Mutating a nanobody against the flagellar protein FlgN

The target was FlgN from an Armatimonadota bacterium: MKTLLALYEHLTELCQREAQLVAAEDLVGLDKLLDEKDCVLQNIISEQARIQATGERDGLDQVLRAAEAAAAAEEVAARGLRFNLDALRQRLRQAGEGRAVVRSYRPGGYSASRMDHYSA

The starting binder was a nanobody, numbered here sequentially along its chain: QVQLVQSGGGLVQAGGSLRLSCAASVRIFLLLLLGWYRQAPGKQRELVADIVPMIPRDYADSGKGRFTISRDNAKNTVYLQMNRLKPEDTAVYYCHAQDFLSPGGPAWGQGTQVTVSS

Predicted starting complex, target first:
Amino acid sequence: MKTLLALYEHLTELCQREAQLVAAEDLVGLDKLLDEKDCVLQNIISEQARIQATGERDGLDQVLRAAEAAAAAEEVAARGLRFNLDALRQRLRQAGEGRAVVRSYRPGGYSASRMDHYSA
Amino acid sequence: QVQLVQSGGGLVQAGGSLRLSCAASVRIFLLLLLGWYRQAPGKQRELVADIVPMIPRDYADSGKGRFTISRDNAKNTVYLQMNRLKPEDTAVYYCHAQDFLSPGGPAWGQGTQVTVSS
């Protein structure tokens, strides 16, 4: 159980960092962290399979407490992501309006006043 | 072995929604690998969605953007929300739990029929 406990403790740390990256809107850092998180989750699956094969049982209560901590940290990160997704959607809508204007001016020696390409 | 009790399902018109439920009354619920599989007539049982111990993971391409797996830890229950259902989604749906403390294989729910009429 020691390896499984360490994996859940690592998952908690990653979820706490995830919450910080979400709050900072650091999408590059978040993408890298989510890759680390996926690796830890795969290691949890593999370690559970190993424990099942060996019949190891010592330390289960410590693992359950660590899983509860990881679930709490995950919930905090998930709440932050939902909140920031709404704000990000708003910012992308404003940028999309600006990008539509830029696209209207870009094609082939385009002159002014081709703003009617977008449809609302 | 963990006992899984399914509810939900039934007949729905195309474009409709259903929520499937699966209850697993065990102390180690947070540690279970949980998922949903389905089996259409004449087809192999296939993964629909799974959830590793806290975090939704994989969705099959057939249900992408339409299906959501979730869990309620207070009720020891996992859900599959199915939206914009198509006739191709007609199958028996099975809840699945992998309990690493059990020497047997994974546990399966009893199955629930989902029928989507055109």
């Amino acid at each position: 159980m020691k390896t499984l406990l360490a994996l859940y403790e690592h998952l908690t740390e990653l979820c706490q960092r995830e919450a910080q990256l979400v709050a900072a809107e650091d999408l590059v850092g978040l993408d890298k962290l989510l890759d680390e998180k996926d690796c830890v989750l795969q290691n949890i699956i593999s370690e559970q399979a190993r424990i099942q094969a060996t019949g190891e049982r010592d330390g289960l209560d410590q693992v359950l407490r660590a899983a509860e901590a990881a679930a709490a940290a995950e919930e905090v990160a998930a709440r932050g992501l939902r909140f920031n997704l709404d704000a990000l959607r708003q910012r992308l809508r404003q940028a999309g309006e600006g990008r539509a204007v830029v696209r209207s001016y870009r094609p082939g020696g385009y002159s002014a006043s081709r703003m009617d390409h977008y449809s609302a | 072995q963990v006992q899984l009790v399914q509810s939900g399902g039934g007949l729905v018109q195309a474009g409709g929604s259903l929520r499937l439920s699966c209850a697993a009354s065990v102390r180690i619920f947070l540690l279970l690998l949980l998922g949903w599989y389905r089996q259409a007539p004449g087809k192999q049982r296939e993964l629909v969605a799974d959830i590793v111990p806290m975090i939704p993971r994989d969705y099959a391409d057939s249900g992408k953007g339409r299906f959501t797996i979730s869990r309620d830890n207070a009720k020891n229950t996992v859900y599959l929300q199915m939206n914009r259902l198509k006739p191709e989604d007609t199958a028996v749906y099975y809840c699945h739990a992998q309990d690493f403390l059990s020497p047997g294989g994974p546990a399966w729910g009893q199955g629930t029929q989902v029928t989507v009429s055109s």

The site was a largely helical surface of FlgN. The nanobody's CDR1 lay against target Tyr8 and the stretch from Asp61 to Glu68, CDR2 reached target Leu41, Ile45 and Ala71, and CDR3 met target Met1, Leu4, Gln48 to Gln52, and Arg57. All structures and effects on binding were computed, and none was measured. Each mutant carried a single change to the nanobody and was compared with the incumbent, the best design up to that point.

We began in CDR3 with Ser102Leu. The serine made a backbone hydrogen bond to target Gln52. Our model estimated that the mutation greatly diminished binding. No reliable complex emerged, perhaps because a larger, greasy side chain suited this part of the loop poorly.

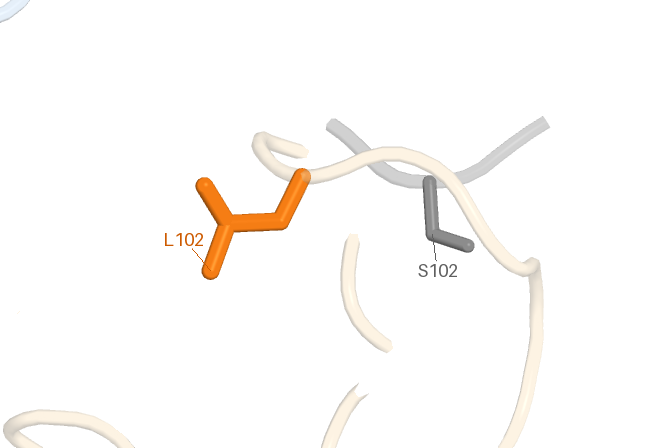
Ser102Leu, with the old side chain in gray and the new in orange; target residues are blue in these close-ups, though none lies near enough to appear here. Throughout, dashed lines are the polar contacts of just the one model drawn; the description keeps to bonds found in a majority of the models.

Asp99Gly changed another CDR3 residue with a backbone hydrogen bond to target Gln52. The substitution was predicted to reduce affinity sharply. The binder could not be placed with confidence. Glycine keeps the backbone atoms but adds flexibility, so the aspartate may have been helping to shape the loop.

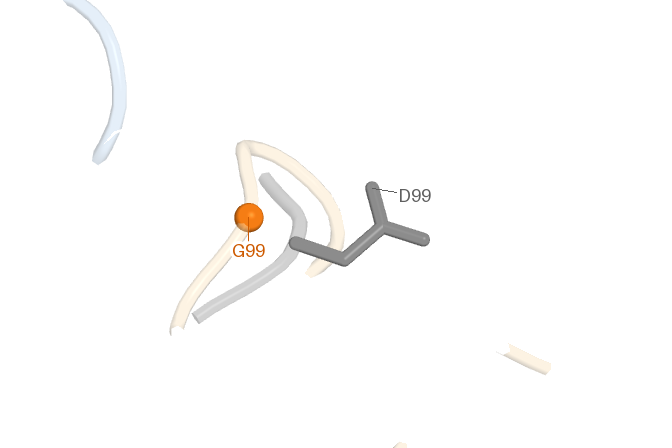
Asp99Gly, with no target residue close enough to draw.

Ser102Asp put a negative charge in place of the serine whose backbone bonded to target Gln52. For this mutant, predicted binding improved, and it became the incumbent. The hydrogen bond survived, while the pose shifted and the binder's Leu33 and Ile55 lost their contacts with target Ile45 and Lys37, respectively. Those changes did not explain the gain.

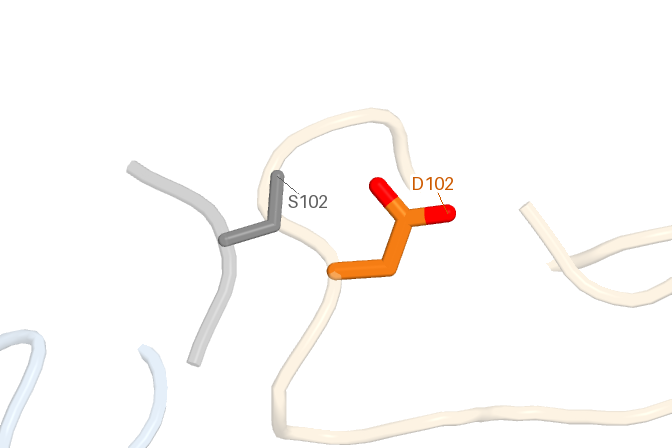
Ser102Asp, with no target residue in range.

On that background came Phe100Leu, in CDR3. The phenylalanine nestled among target Met1, Leu4, Gln48 and Ile51. The mutant was predicted to bind far more loosely than the incumbent. It had no convincing pose, which suggested that this patch needed more than a smaller hydrophobic side chain could supply.

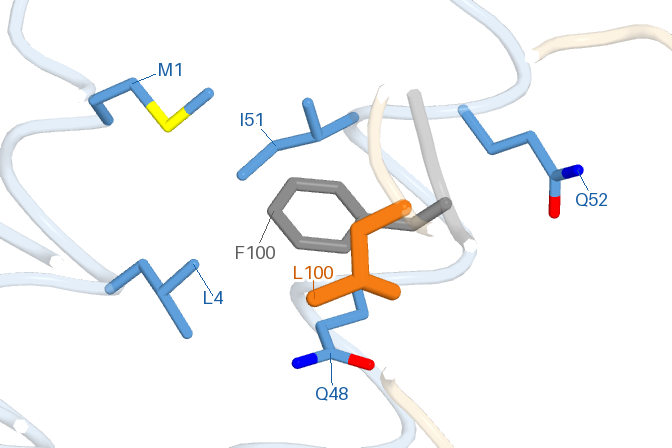
Phe100Leu beside target Met1, Leu4, Gln48, Ile51 and Gln52.

Asp99Glu lengthened a side chain that now only grazed target Gln52. Relative to the incumbent, it made the nanobody a much poorer predicted binder. The complex became uncertain even though the charge was preserved, so side-chain length may have mattered to the loop.

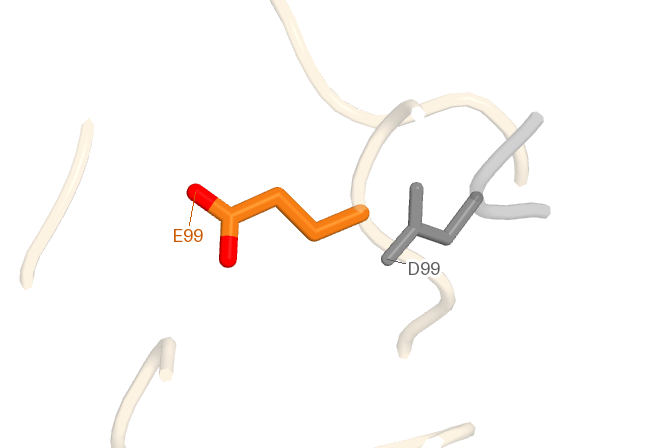
Asp99Glu, with no target residue near enough to show.

In CDR2, Met54Arg replaced a methionine resting on target Ala71. The model estimated that binding fell steeply. It offered no dependable pose. Plausibly, a charged group was hard to accommodate against this alanine-rich stretch of helix.

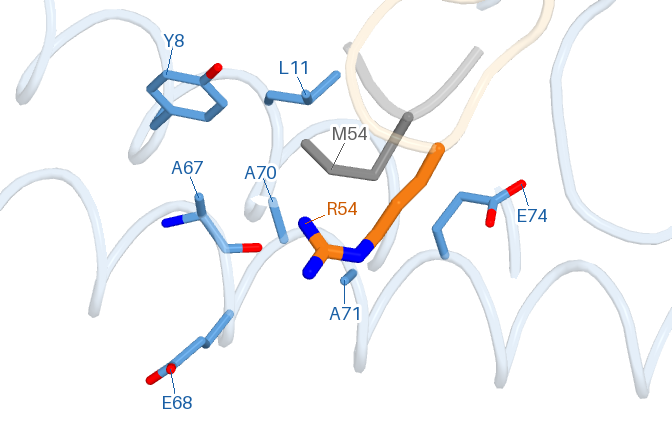
Met54Arg with target Tyr8, Leu11, Ala67, Glu68, Ala70, Ala71 and Glu74.

Arg27Lys, in CDR1, exchanged one positive residue for another. The arginine formed a salt bridge with target Asp61 and leaned on target Leu64. The substitution reduced predicted affinity. The pose moved, the salt bridge disappeared, and lysine only brushed Leu64. Arginine's longer reach and broad charged tip probably served where charge alone did not.

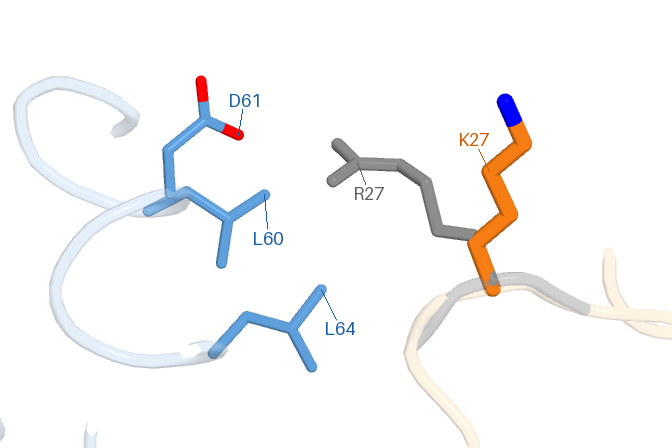
Arg27Lys near target Leu60, Asp61 and Leu64.

Phe100Asn put a small polar residue where the ring met target Met1, Leu4, Gln48 and Ile51. For this mutant, modelled binding deteriorated greatly. In a shifted pose, asparagine kept only Gln48 of those partners and made a backbone-to-backbone hydrogen bond with target Gln52. The binder's Leu101 traded its packing against target Arg57 and Leu60 for Ile51, and its Asp102 lost the bond to Gln52. The ring had apparently been positioning its neighbors too.

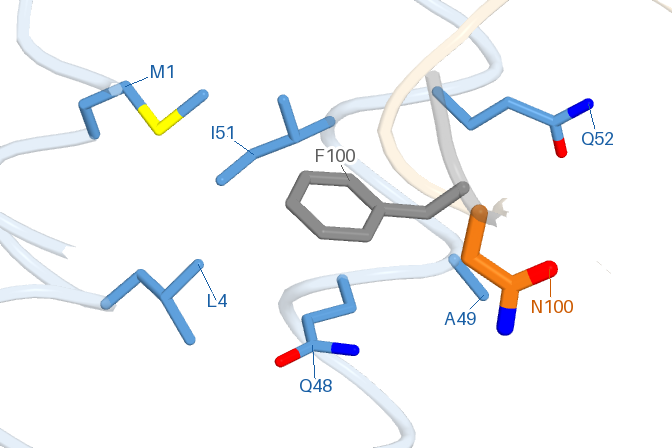
Phe100Asn among target Met1, Leu4, Gln48, Ala49, Ile51 and Gln52.

Asp99Asn removed the charge but kept the shape of the residue that skimmed target Gln52. Its computed binding fell far below the incumbent's. No trustworthy pose was found. With glycine, glutamate and asparagine all faring badly, aspartate's length and charge both seemed to matter, although its scant target contact could not say why.

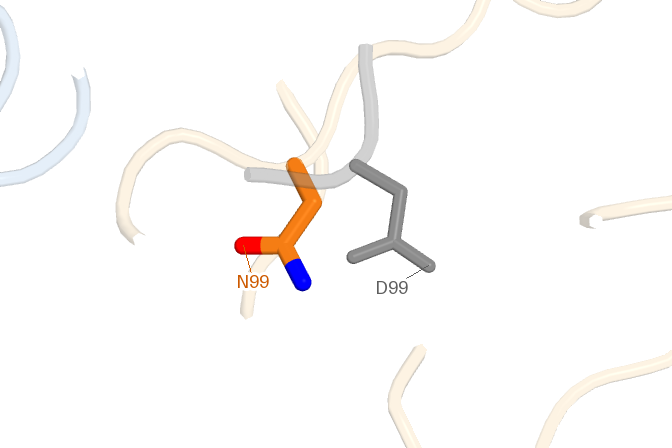
Asp99Asn, with no target residue within drawing distance.

Leu30Val shortened a CDR1 side chain that lay across target Ala67, Glu68 and Ala71. It made the nanobody a much weaker predicted binder than the incumbent. The pose shifted and valine touched only Ala67, presumably being too short to span the helix face.

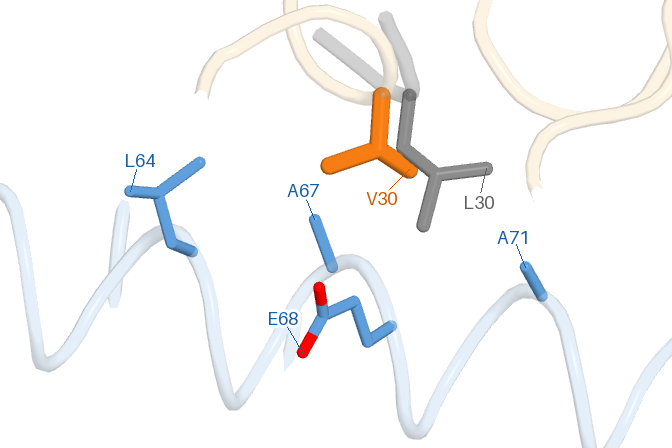
Leu30Val against target Leu64, Ala67, Glu68 and Ala71.

Next door, Leu31Gly removed a side chain that contacted target Tyr8, Val63 and Leu64; the residue also made a backbone hydrogen bond to target Gln48. Our model estimated a large loss of binding. The binder had no secure placement, probably because a hydrophobic plug between target helices was gone.

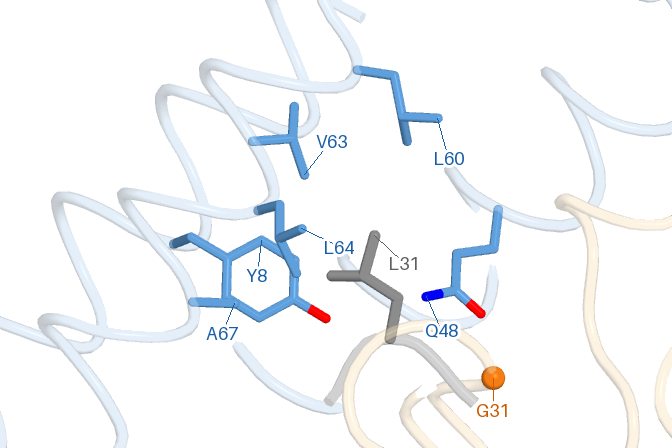
Leu31Gly with target Tyr8, Gln48, Leu60, Val63, Leu64 and Ala67.

Arg57Leu altered the nanobody's own Arg57, in CDR2, which lightly touched target Gln42, Ile45, Ser111 and Ala112. The substitution was computed to lower affinity drastically. No credible complex resulted, and such faint contacts did not account for so large an effect.

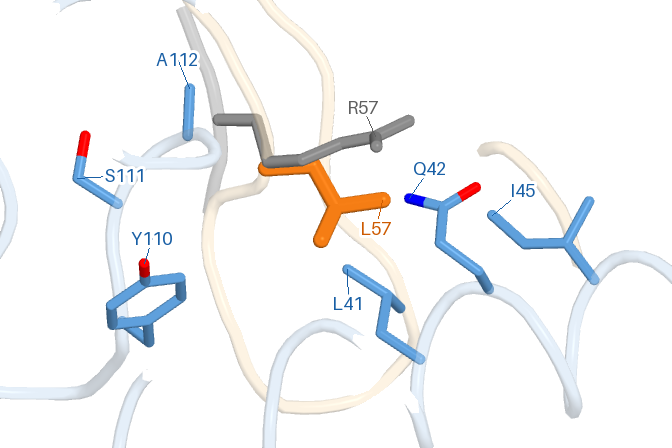
Binder Arg57Leu near target Leu41, Gln42, Ile45, Tyr110, Ser111 and Ala112.

Phe100Ile offered a branched aliphatic side chain to the ring's partners, target Met1, Leu4, Gln48 and Ile51. For this mutant, predicted binding worsened severely. As with leucine, the pose was unreliable, pointing to a need for the ring's size and flatness.

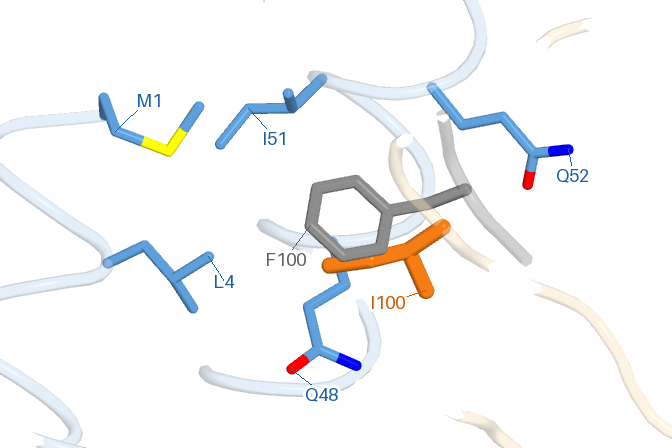
Phe100Ile beside target Met1, Leu4, Gln48, Ile51 and Gln52.

Pro53Trp, in CDR2, enlarged a residue that made only glancing contact with target Tyr8, Leu41 and Ile44. The mutant was predicted to bind more tightly than the incumbent, and replaced it. With a shift in pose, tryptophan packed against target Tyr8, Leu11, Leu41, Ala70, Ala71 and Glu74, and hydrogen-bonded to the backbone of target Ala67. The indole appeared to fill a mostly hydrophobic hollow that proline had left open, while its NH offered a polar anchor.

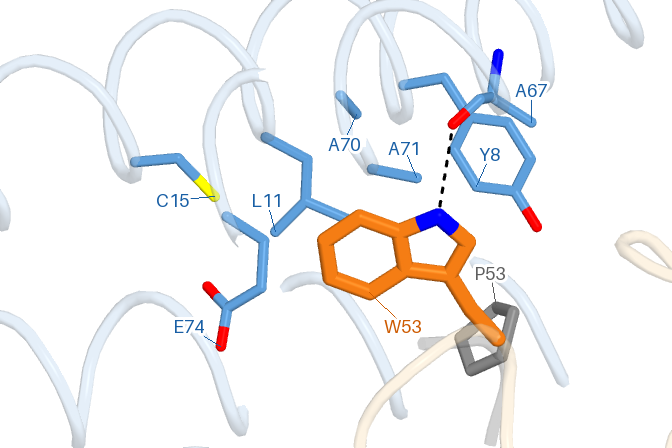
Pro53Trp with target Tyr8, Leu11, Cys15, Ala67, Ala70, Ala71 and Glu74.

With Trp53 and Asp102 both in place, Arg57Leu was tried again. The binder's arginine now rested on target Ile45. The mutation made the nanobody a far poorer predicted binder than the new incumbent. Once more the pose was uncertain. Leucine might seem a natural partner for isoleucine, but arginine's length or polar tip may have mattered in both backgrounds.

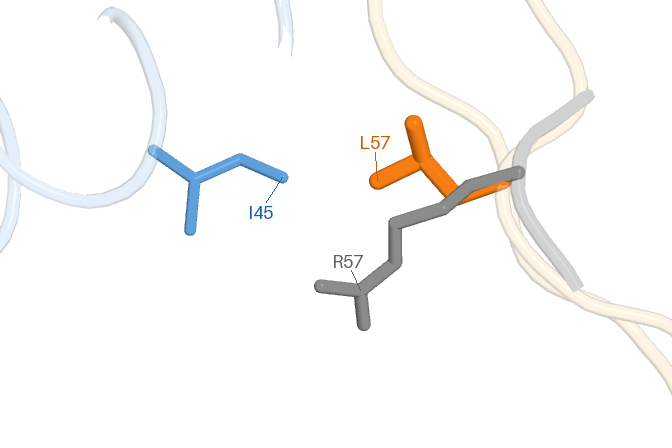
Binder Arg57Leu next to target Ile45.

Asp102Arg reversed the charge of the residue whose backbone bonded to target Gln52. The model estimated that binding dropped heavily. It could not settle on a pose. Repulsion from nearby target Arg57 was one possibility, though leucine's earlier result suggested that bulk was also unwelcome.

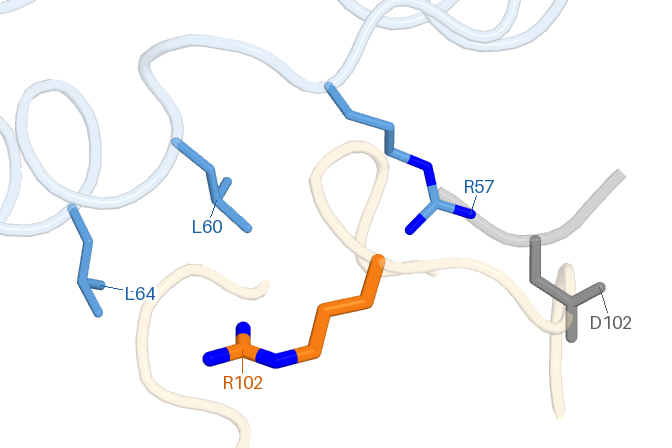
Asp102Arg near target Arg57, Leu60 and Leu64.

Ile55Gly stripped away a CDR2 side chain lying against target Leu41. The substitution greatly reduced predicted affinity. No well-defined complex remained, plausibly because it both removed a hydrophobic contact and loosened the loop carrying Trp53.

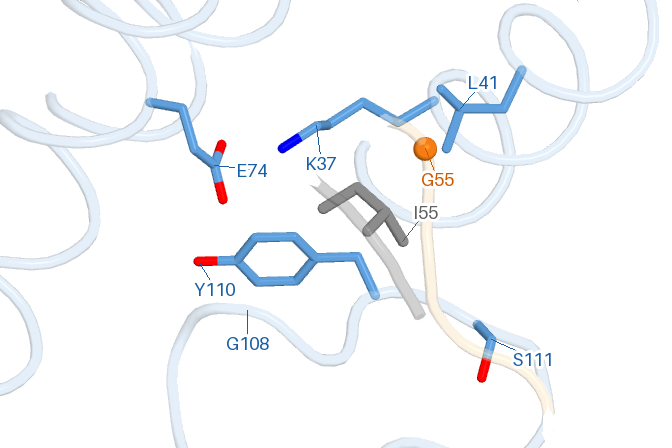
Ile55Gly with target Lys37, Leu41, Glu74, Gly108, Tyr110 and Ser111.

Phe100Tyr added a hydroxyl to the ring held by target Met1, Leu4, Gln48 and Ile51. For this mutant, computed binding deteriorated sharply. The pose was not dependable. Being aromatic was apparently insufficient, and the patch may have lacked room or a partner for the hydroxyl.

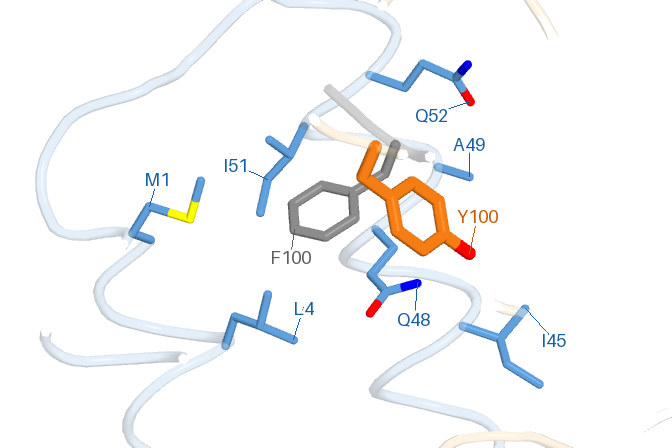
Phe100Tyr among target Met1, Leu4, Ile45, Gln48, Ala49, Ile51 and Gln52.

Leu101Gly changed a CDR3 residue that packed against target Arg57 and Leu60 and made a backbone hydrogen bond to that arginine. The mutant was predicted to bind much more loosely than the incumbent. It gave no reliable pose. Glycine could in principle keep the hydrogen bond, so lost packing or added flexibility was the likelier cause.

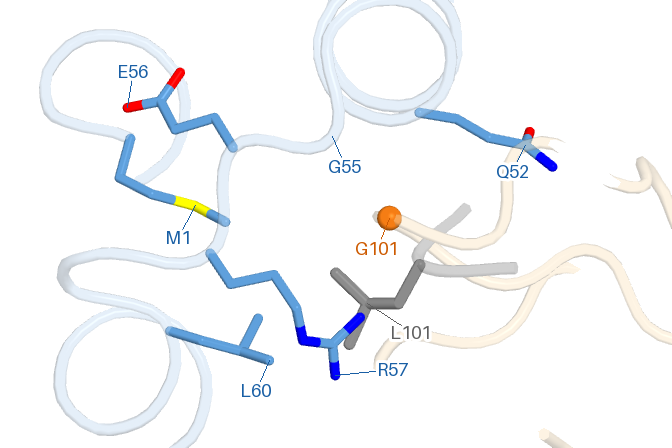
Leu101Gly with target Met1, Gln52, Gly55, Glu56, Arg57 and Leu60.

The best design overall was Pro53Trp/Ser102Asp. It was predicted to bind far better than the starting nanobody, with moderate confidence in the modelled interface.

Its sequence was: QVQLVQSGGGLVQAGGSLRLSCAASVRIFLLLLLGWYRQAPGKQRELVADIVWMIPRDYADSGKGRFTISRDNAKNTVYLQMNRLKPEDTAVYYCHAQDFLDPGGPAWGQGTQVTVSS

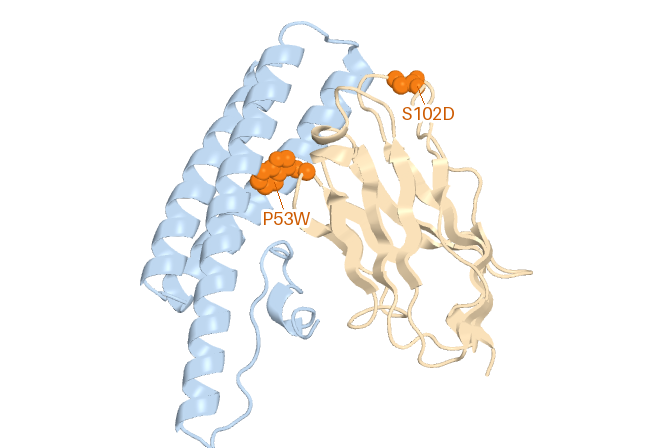
The final complex, with the target in pale blue, the binder in pale orange, and the side chains of Trp53 and Asp102 as orange spheres.

What, then, did this target want? The predictions favored close-fitting hydrophobic side chains from all three loops. In CDR2, that meant tryptophan at 53, in the hollow around target Tyr8, Leu11 and Ala70, followed by methionine at 54 on target Ala71 and isoleucine at 55 on target Leu41. In CDR1, it meant leucines at 30 and 31, along the target helix from Val63 to Glu68. In CDR3, it meant phenylalanine at 100, against target Met1, Leu4, Gln48 and Ile51, and leucine at 101, against target Arg57 and Leu60.

Around these, the predictions favored particular charged residues on the binder: Arg27 for its salt bridge to target Asp61, Asp102 beside target Gln52, and Asp99 and Arg57 for reasons the contacts left unclear. They argued against shrinking the hydrophobic contacts, introducing glycine in these loops, placing arginine at 54, or placing leucine or arginine at 102. Even conservative swaps at 27, 99 and 100 cost predicted binding, whereas the clearest gain in contact came from enlarging a residue that had scarcely reached the hydrophobic surface beside it.